Substitutions in a minibinder against a Paenibacillus WYL domain-containing protein

The starting design was a helical minibinder of 64 residues, modelled with its first and third helices against a WYL domain-containing protein from Paenibacillus.

Target sequence: MNKRKISFMYLKKMPGTDGNRYNMREVSPYGLSLVQENWVLIARCDMRQDIRHFRLSRMTELSVLEDQFLLPSGFDLNSHRPPDDRNEQILIRAKPEIADKIMEAIHFYMDAFEEQEEGVIFHFRVRYPEEILHYLLGWGGDIEVLEPESLRFRMQEVAKKHLKTLLTYTCQ

Starting design: SSPKLVVILLAAYILIPYLSPEDKAEIERLIDIVKNSDDDREVERAERELDRILRRAFRRSRRQ

The predicted pose of the binder on its target:
């Protein structure tokens, strides 16, 4: 498997003194990460002479170059991942029949799971509960939020609002 | 050339080892729709399906 360098125009956070918001970058792509639903390239940057992280959404004019590179000896992609700032924990209990769907859908957030006779306990790590709230609401009554209590209350309030809306249309 | 197409192409290039032959064929078909279709809703659906395929491949890459 050959590893080829790439080039692209990259959108700067701030324009330069000439008003130009794009710089050409030539990099050796080492891997990808997903950060807050955004693709991030981990690559050695020729301009900076170090490993940098680039949001793919800020790239234009992508080209694959003829130049090749080798991963440095002893390179560990895990040591160059974006900082893990998922400090909030969410604990749910799920019915056994949806456990595989949960594992498939949100593996990125999963810290651990514990199989039990009546279901599966999932431990998630998130930056904030909203990152997985839509998954939790979609699973509905097939899961129970155990912690944090504030999320459990929020799930209850959303469910009450949804039921109220359904009853309004049904009674009409 | 939309920014979404650049994202799709680069992610697919990097994730090639984790794409099945079926994934690769479907990606090629969907990219053709994104590039050539005049139907904005068809393009939007294609972009969502591409994102889904690439995220599955990414999850495979992290399970090793």
């Amino acid at each position: 498997m050959n590893k080829r360098k790439i080039s692209f125009m990259y959108l700067k956070k701030m324009p330069g003194t000439d008003g130009n918001r794009y710089n050409m970058r030539e990099v050796s792509p080492y891997g990808l990460s997903l950060v807050q639903e955004n693709w991030v390239l981990i690559a050695r940057c020729d301009m900076r002479q170090d490993i940098r992280h680039f949001r793919l959404s800020r790239m234009t004019e992508l080209s694959v170059l003829e130049d090749q590179f080798l991963l440095p000896s002893g390179f560990d992609l895990n040591s160059h991942r974006p900082p893990d700032d998922r400090n909030e924990q969410i604990l749910i209990r799920a019915k056994p029949e949806i456990a595989d769907k949960i594992m498939e859908a949100i593996h990125f957030y999963m810290d651990a799971f514990e199989e039990q006779e009546e279901g599966v306990i999932f431990h998630f790590r998130v930056r904030y509960p909203e990152e997985i709230l839509h998954y939790l609401l979609g699973w509905g009554g097939d899961i129970e939020v155990l912690e944090p209590e504030s999320l459990r209350f929020r799930m209850q309030e959303v469910a009450k609002k949804h039921l109220k809306t359904l009853l309004t249309y049904t009674c009409q | 050339s939309s920014p979404k197409l650049v994202v799709i192409l680069l992610a697919a290039y990097i994730l090639i080892p984790y794409l099945s032959p079926e994934d690769k064929a479907e990606i090629e078909r969907l990219i053709d729709i994104v590039k050539n279709s005049d139907d904005d809703r068809e393009v939007e659906r294609a972009e969502r399906e591409l994102d889904r395929i690439l995220r599955r491949a990414f999850r495979r890459s992290r399970r090793q």

On helix 1, binder Val6, Val7, Leu10 and Tyr13 covered a largely hydrophobic patch around target Leu56, Met59, Leu62 and Val64, while binder Ile14 and Leu15 met the strand carrying target Leu32. On helix 3, binder Phe58 rested on target Ser33, Leu34 and Trp39, and binder Arg55 paired with target Glu37. All structures and binding outcomes here were computed, not measured. Every substitution was made in the binder, and each design was built on and compared with the baseline, the best design up to that point.

1. The predicted effect of p.Leu10Phe + p.Ala11Gly + p.Tyr13Ala + p.Leu54Met on binding was a large reduction. No reliable pose emerged. Binder Leu10 had sat among target Ile6, Leu56, Met59 and Leu62, where a ring may have been too bulky. Alanine also removed the side chain that had reached target Val64, and glycine tends to loosen a helix.

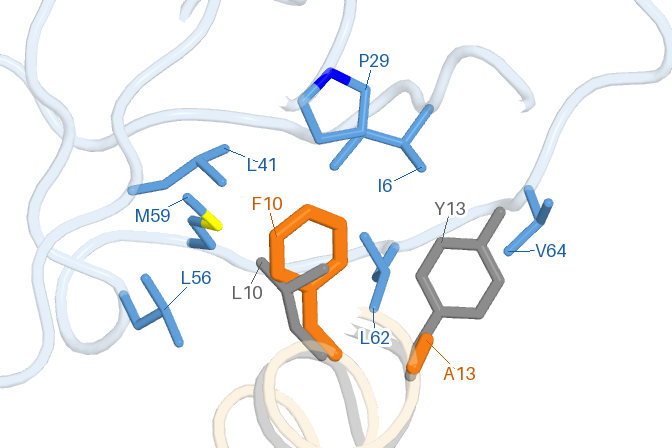
The sites of p.Leu10Phe + p.Tyr13Ala with target Ile6, Leu56, Met59, Leu62 and Val64, with old side chains in gray, new ones in orange and target residues in blue. Dashes in these pictures mark polar contacts in a single prediction; the text counts only contacts that most of the models share.

2. Given p.Ile14Met + p.Phe58Val, predicted binding dropped. Binder Met14 kept the contacts of isoleucine and added target Pro29. Binder Val58 reached only target Trp39, giving up Ser33 and Leu34, so reduced coverage of that strand was a plausible cause.

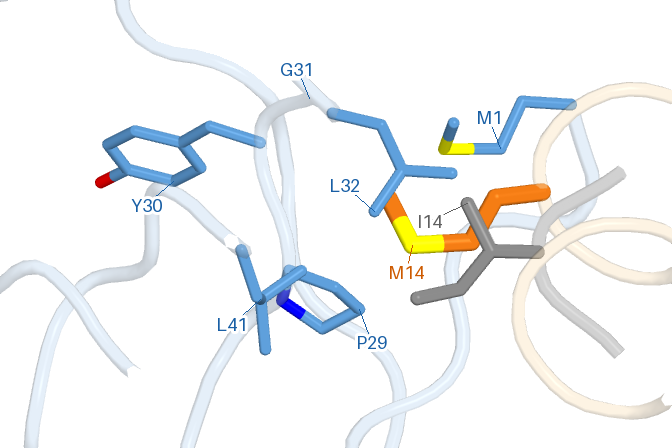
Close-up of p.Ile14Met with target Pro29, Gly31, Leu32 and Leu41.

3. Modelled binding with p.Val7Ile + p.Leu15Tyr + p.Arg55Gln + p.Arg62His worsened sharply. The complex could not be placed with confidence. Glutamine lacked the charge behind the salt bridge to target Glu37, and binder positions 7 and 15, both previously against target Trp39, had grown. Any of these might have contributed.

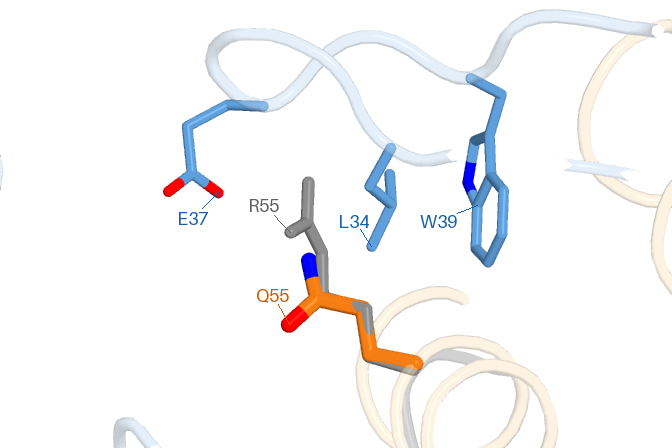
The site of p.Arg55Gln with target Leu34, Glu37 and Trp39.

4. The p.Leu15Met + p.Arg62Lys variant was predicted to bind more weakly than the baseline. Binder Leu15 had lain against target Leu32 and Trp39, whereas methionine only grazed Leu32. Binder Lys62 no longer sat near the like charge of target Arg81 but found no partner. Helix 1 also lost contacts with target Trp39, Met59 and Val64, suggesting that branched leucine had helped seat it.

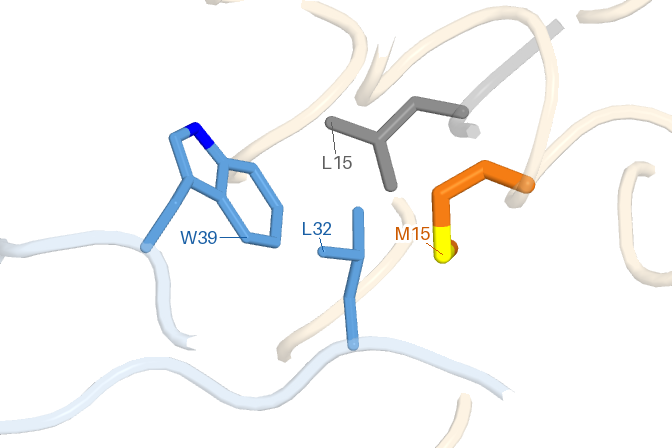
Close-up of p.Leu15Met with target Leu32 and Trp39.

5. With p.Ile14Thr + p.Arg62Lys in place, the target was engaged far worse in the prediction. No dependable pose was found. Lys62 had still allowed one in design 4, which cast suspicion on threonine: its hydroxyl may have suited the nonpolar surface of target Gly31, Leu32 and Leu41 poorly.

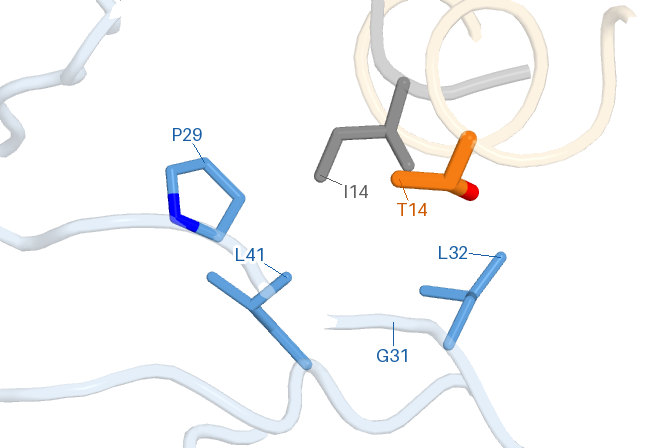
Close-up of p.Ile14Thr with target Pro29, Gly31, Leu32 and Leu41.

6. The computed effect of p.Val6Ile + p.Arg62Thr was an improvement in binding. Binder Ile6 kept target Leu62 and traded Met59 for Thr60, and binder Phe58 gained target Leu32. Neutral threonine removed the positive charge beside target Arg81, probably easing repulsion, though neither substitution was tested alone. Both entered the baseline.

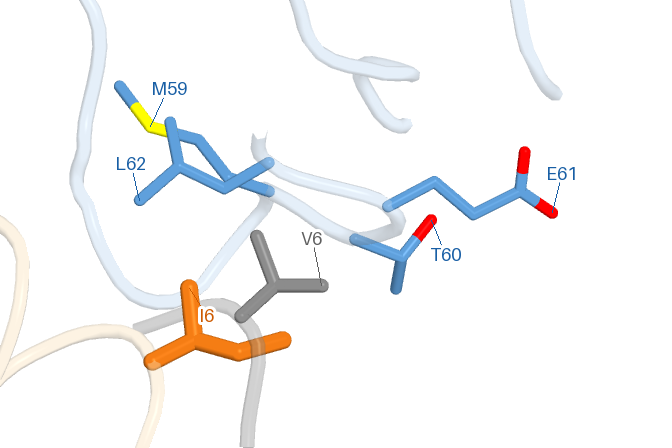
Close-up of p.Val6Ile with target Met59, Thr60, Glu61 and Leu62.

7. Given p.Leu15Val + p.Arg52Leu + p.Arg56Gly + p.Phe58Leu, predicted binding fell steeply. Binder Leu58 kept the partners of phenylalanine, and binder Leu52 acquired target His107, Met110 and Phe113. However, the shorter binder Val15 scarcely reached target Leu32, and glycine may have destabilized helix 3. The contacts alone did not explain so large a loss.

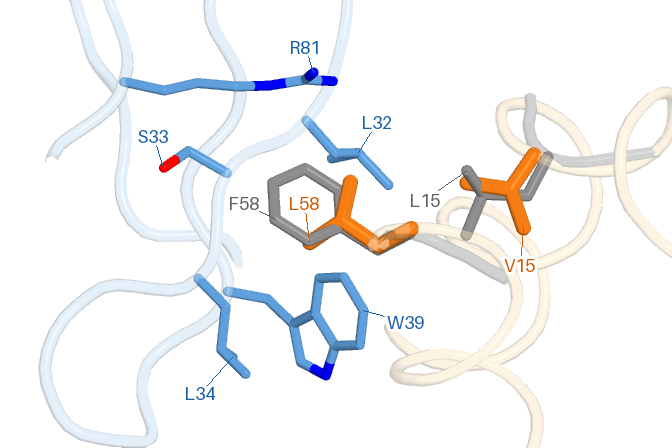
The sites of p.Phe58Leu + p.Leu15Val with target Leu32, Ser33, Leu34 and Trp39.

8. Modelled binding with p.Ile27Val + p.Phe58Asn worsened. Binder position 27, on helix 2, lay off the interface before and after. Binder Asn58 retained only target Trp39, leaving Leu32, Ser33 and Leu34. New hydrogen bonds from the end of helix 3 to target Asn78 and Arg81 apparently did not compensate.

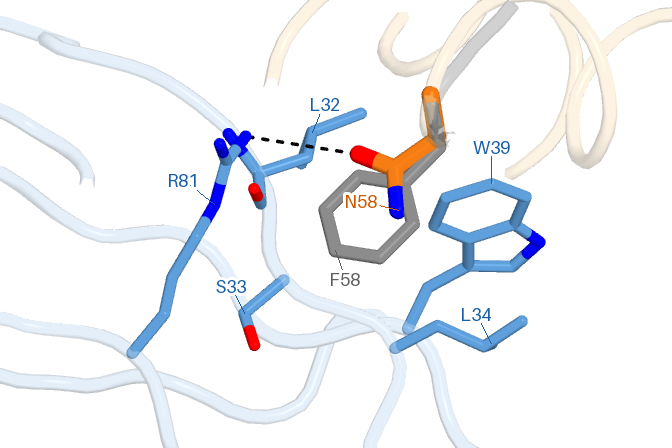
The site of p.Phe58Asn with target Leu32, Ser33, Leu34 and Trp39.

9. The p.Pro3Asn + p.Val7Gln + p.Leu10Val + p.Thr62Trp variant was predicted to bind more strongly than the baseline. The pose shifted. Where proline had made no lasting contact, binder Asn3 hydrogen-bonded to the backbone of target Leu56, Ser57 and Met59, a good use of an amide beside a loop. Binder Gln7 lay on target Leu56 and Ser57, and the smaller Val10 kept target Leu56 and Leu62. Binder Trp62 reached target His107, Met110 and Phe113, and binder Tyr13 gained a bond to the backbone of target Arg4. All four substitutions were carried forward, their individual shares unknown.

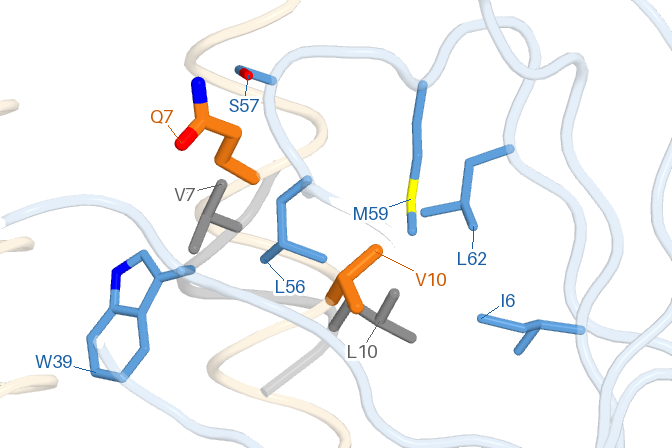
Close-up of p.Leu10Val + p.Val7Gln with target Trp39, Leu56, Ser57, Met59 and Leu62.

10. With p.Leu9Glu + p.Phe58Arg + p.Arg59Ile + p.Arg63Tyr in place, modelled engagement of the target was worse. Binder Glu9 stayed peripheral, and Arg58 still covered target Ser33, Leu34 and Trp39. Replacing binder Arg59 and Arg63 exchanged salt bridges to target Asp100 and Glu115 for packing around target Phe113. The pose moved, and binder Asn3 and Tyr13 each lost a bond to the target backbone, so lost polar pairing may have outweighed the new packing.

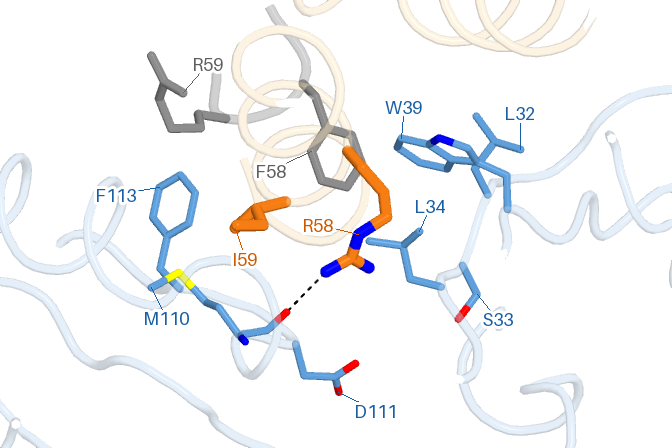
Close-up of p.Phe58Arg + p.Arg59Ile with target Leu32, Leu34, Trp39, Met110 and Phe113.

11. The expected effect of p.Arg55Lys + p.Phe58Val on binding was a large reduction. Binder Lys55 kept the salt bridge to target Glu37 but lost the bond to its backbone, which suggested that arginine's broad guanidinium supplied more than charge. Binder Val58 again missed target Ser33 and Leu34, and binder Asn3 lost part of its hold on the target loop.

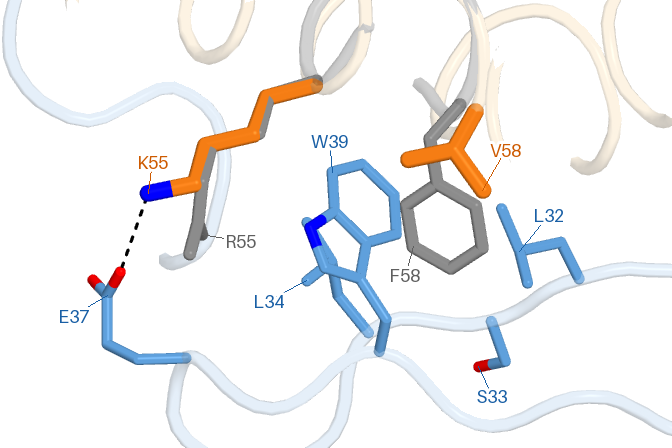
The sites of p.Phe58Val + p.Arg55Lys with target Ser33, Leu34, Glu37 and Trp39.

12. Given p.Ile6Val + p.Tyr13Phe + p.Ile14Leu + p.Arg59Trp, computed binding dropped. In a shifted pose, binder Val6 kept its partners, but Phe13, lacking a hydroxyl, lost the bond to target Arg4 and moved to target Asn2. Binder Leu14 held target Leu32 but not Pro29, Gly31 or Leu41, perhaps because it branches farther from the backbone. Binder Trp59 met target Phe108 in place of the salt bridge to target Asp100.

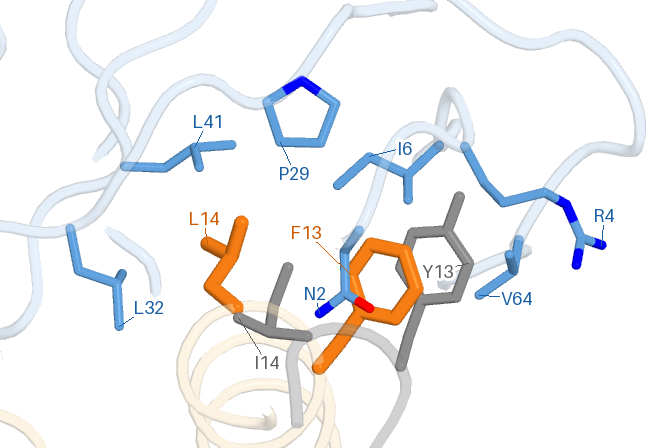
Close-up of p.Ile14Leu + p.Tyr13Phe with target Asn2, Arg4, Pro29, Leu32 and Leu41.

13. Predicted binding with p.Ile14Lys + p.Leu15Glu + p.Arg59Ala + p.Arg63Tyr worsened greatly. The binder adopted a different pose, with neither position 14 nor 15 holding the target. Burying charges against target Leu32 and its neighbors would probably have been costly. The salt bridges to target Asp100 and Glu115 disappeared too.

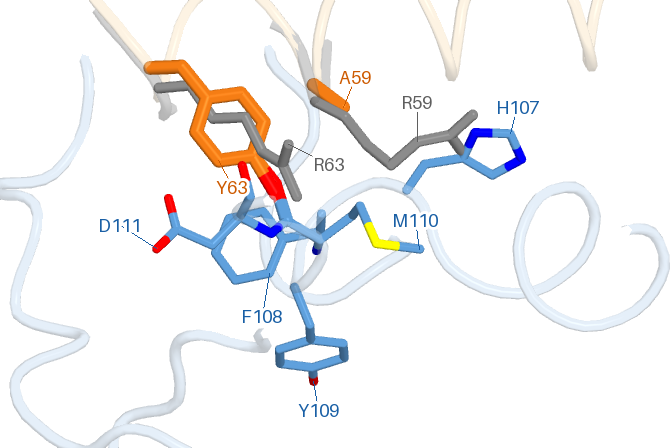
The sites of p.Arg63Tyr + p.Arg59Ala with target His107, Phe108 and Met110.

14. The p.Leu9Met + p.Ile14Val + p.Phe58Asn + p.Ser61Met variant was predicted to bind more strongly than the baseline. Binder Met9 remained marginal. Val14 kept target Gly31 and formed a backbone hydrogen bond to target Lys3, while binder Met61 reached target Gly31, Leu32 and Leu77, where serine had held nothing. Binder Asn58 and Trp62 both bonded to the backbone of target Leu32. Asn58 had accompanied a loss in design 8, so its value seemed to depend on its neighbors: smaller residues at binder positions 14 and 58 may have made room for Met61 and Trp62. All four substitutions joined the baseline.

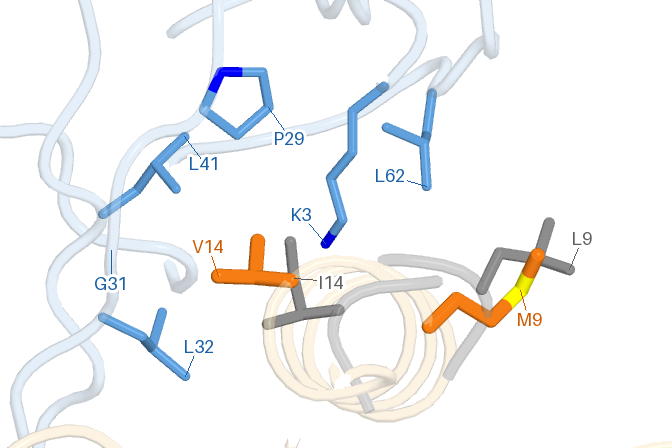
Close-up of p.Ile14Val + p.Leu9Met with target Lys3, Gly31, Leu32 and Leu62.

15. With p.Ile6Phe + p.Ala11Pro + p.Leu54Phe + p.Asn58Gln in place, the target was engaged far worse in the model. Binder Phe6 swapped target Met59 for Glu61, Phe54 only brushed target Trp39, and the longer Gln58 lost the bond to target Leu32. Binder Pro11 touched target Leu32 and Leu56 but probably distorted helix 1, as the pose shifted and binder Asn3 and Gln7 lost their packing against target Ser57.

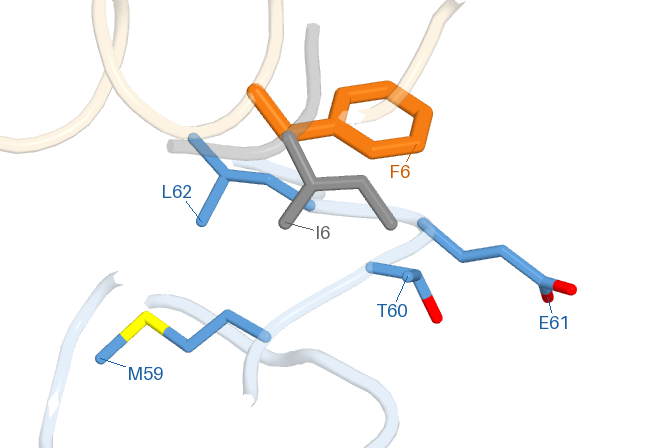
Close-up of p.Ile6Phe with target Met59, Thr60, Glu61 and Leu62.

16. The predicted effect of p.Gln7Met + p.Tyr13Ala on binding was a large reduction. Binder Met7 kept target Leu56 but left Ser57. Alanine forfeited all of tyrosine's contacts with target Lys3, Arg4 and Ile6, and binder Asn3 lost its bonds to target Ser57 and Met59. Helix 1 appeared to have loosened at both ends.

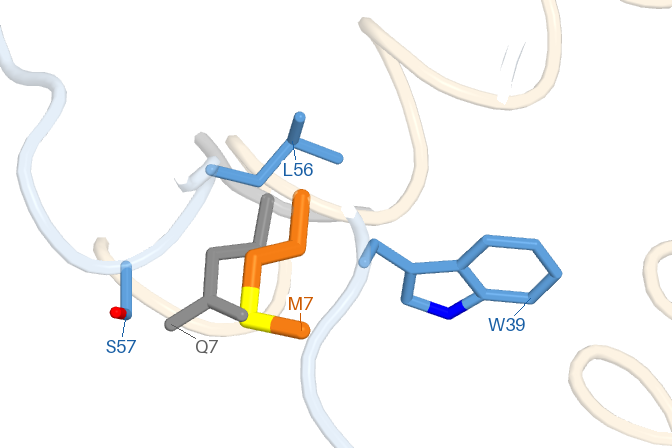
Close-up of p.Gln7Met with target Trp39, Leu56 and Ser57.

17. Given p.Val10Thr + p.Ala11Pro + p.Leu15Met + p.Leu54Ser, modelled binding fell sharply. No credible pose remained to inspect. Threonine added a hydroxyl where valine had met target Leu56 and Leu62, proline again interrupted helix 1, and serine may have weakened the binder's own core.

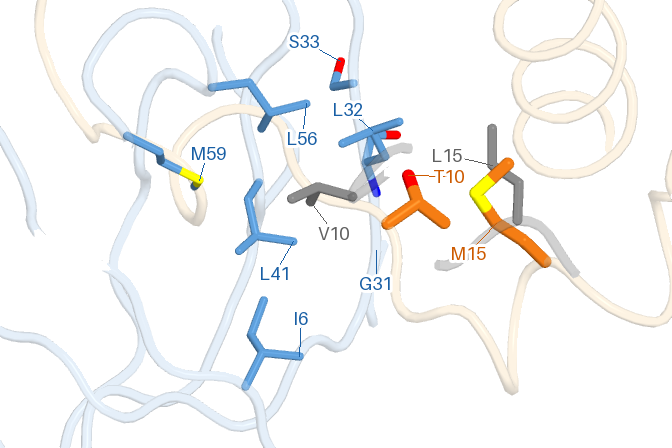
The sites of p.Leu15Met + p.Val10Thr with target Ile6, Leu32, Leu56 and Met59.

18. Computed binding with p.Val14Ile + p.Trp62Tyr worsened greatly. Binder Ile14 regained target Leu32 and Leu41 but lost the backbone bond to target Lys3. Binder Tyr62 still bonded to target Leu32, yet its smaller ring missed target Ser33 and Ile42. Binder Asn3 also lost its loop bonds. Isoleucine had served in earlier baselines, so any penalty from it probably reflected the altered surroundings.

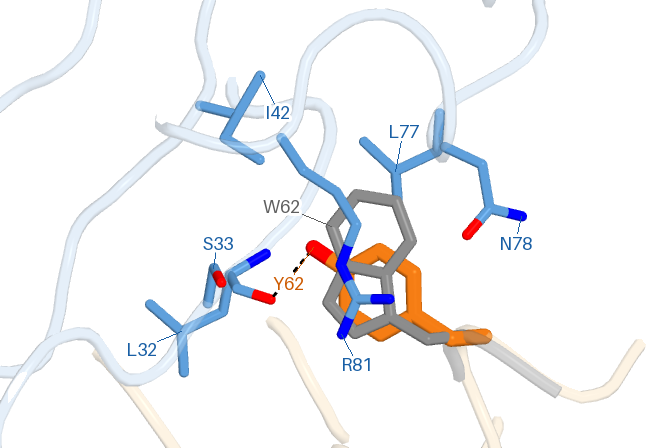
Close-up of p.Trp62Tyr with target Leu32, Ser33, Ile42, Leu77, Asn78 and Arg81.

Design 14 was the best overall, with a confidently modelled interface and predicted binding far better than that of the starting design.

Final design: SSNKLIQIMVAAYVLIPYLSPEDKAEIERLIDIVKNSDDDREVERAERELDRILRRANRRMWRQ

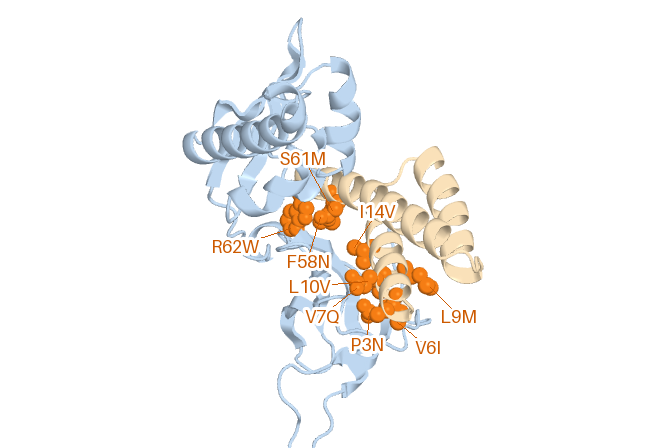
The whole final complex, with the target in pale blue, the binder in pale orange and side chains that differ from the start as orange spheres.

The predictions favored a binder with a compact hydrophobic center and polar anchors around it, although substitutions always came in groups, so each preference remained an inference. On helix 1, they favored aliphatic residues at binder positions 6, 10, 14 and 15 (Ile, Val, Val and Leu), facing target Leu62, Leu56, Gly31 and Leu32. Binder Asn3 and Gln7 held the loop around target Ser57, and binder Tyr13 bonded to target Lys3 and Arg4.

On helix 3, they favored binder Arg55 against target Glu37, with Arg52 and Arg59 reaching target Glu104 and His107. Binder position 58 suited phenylalanine in the earlier baselines, and asparagine once Val14, Met61 and Trp62 accompanied it. That last arrangement bonded to the backbone of target Leu32 and extended the packing to target Ile42, Leu77 and Arg81.

The predictions disfavored designs with polar or charged residues at binder positions 10, 14 or 15, glycine or proline at position 11, replacements for Leu15, Tyr13 or Arg55, or a positive charge at position 62 near target Arg81. Added contacts often failed to help when the bonds anchoring helix 1 were lost.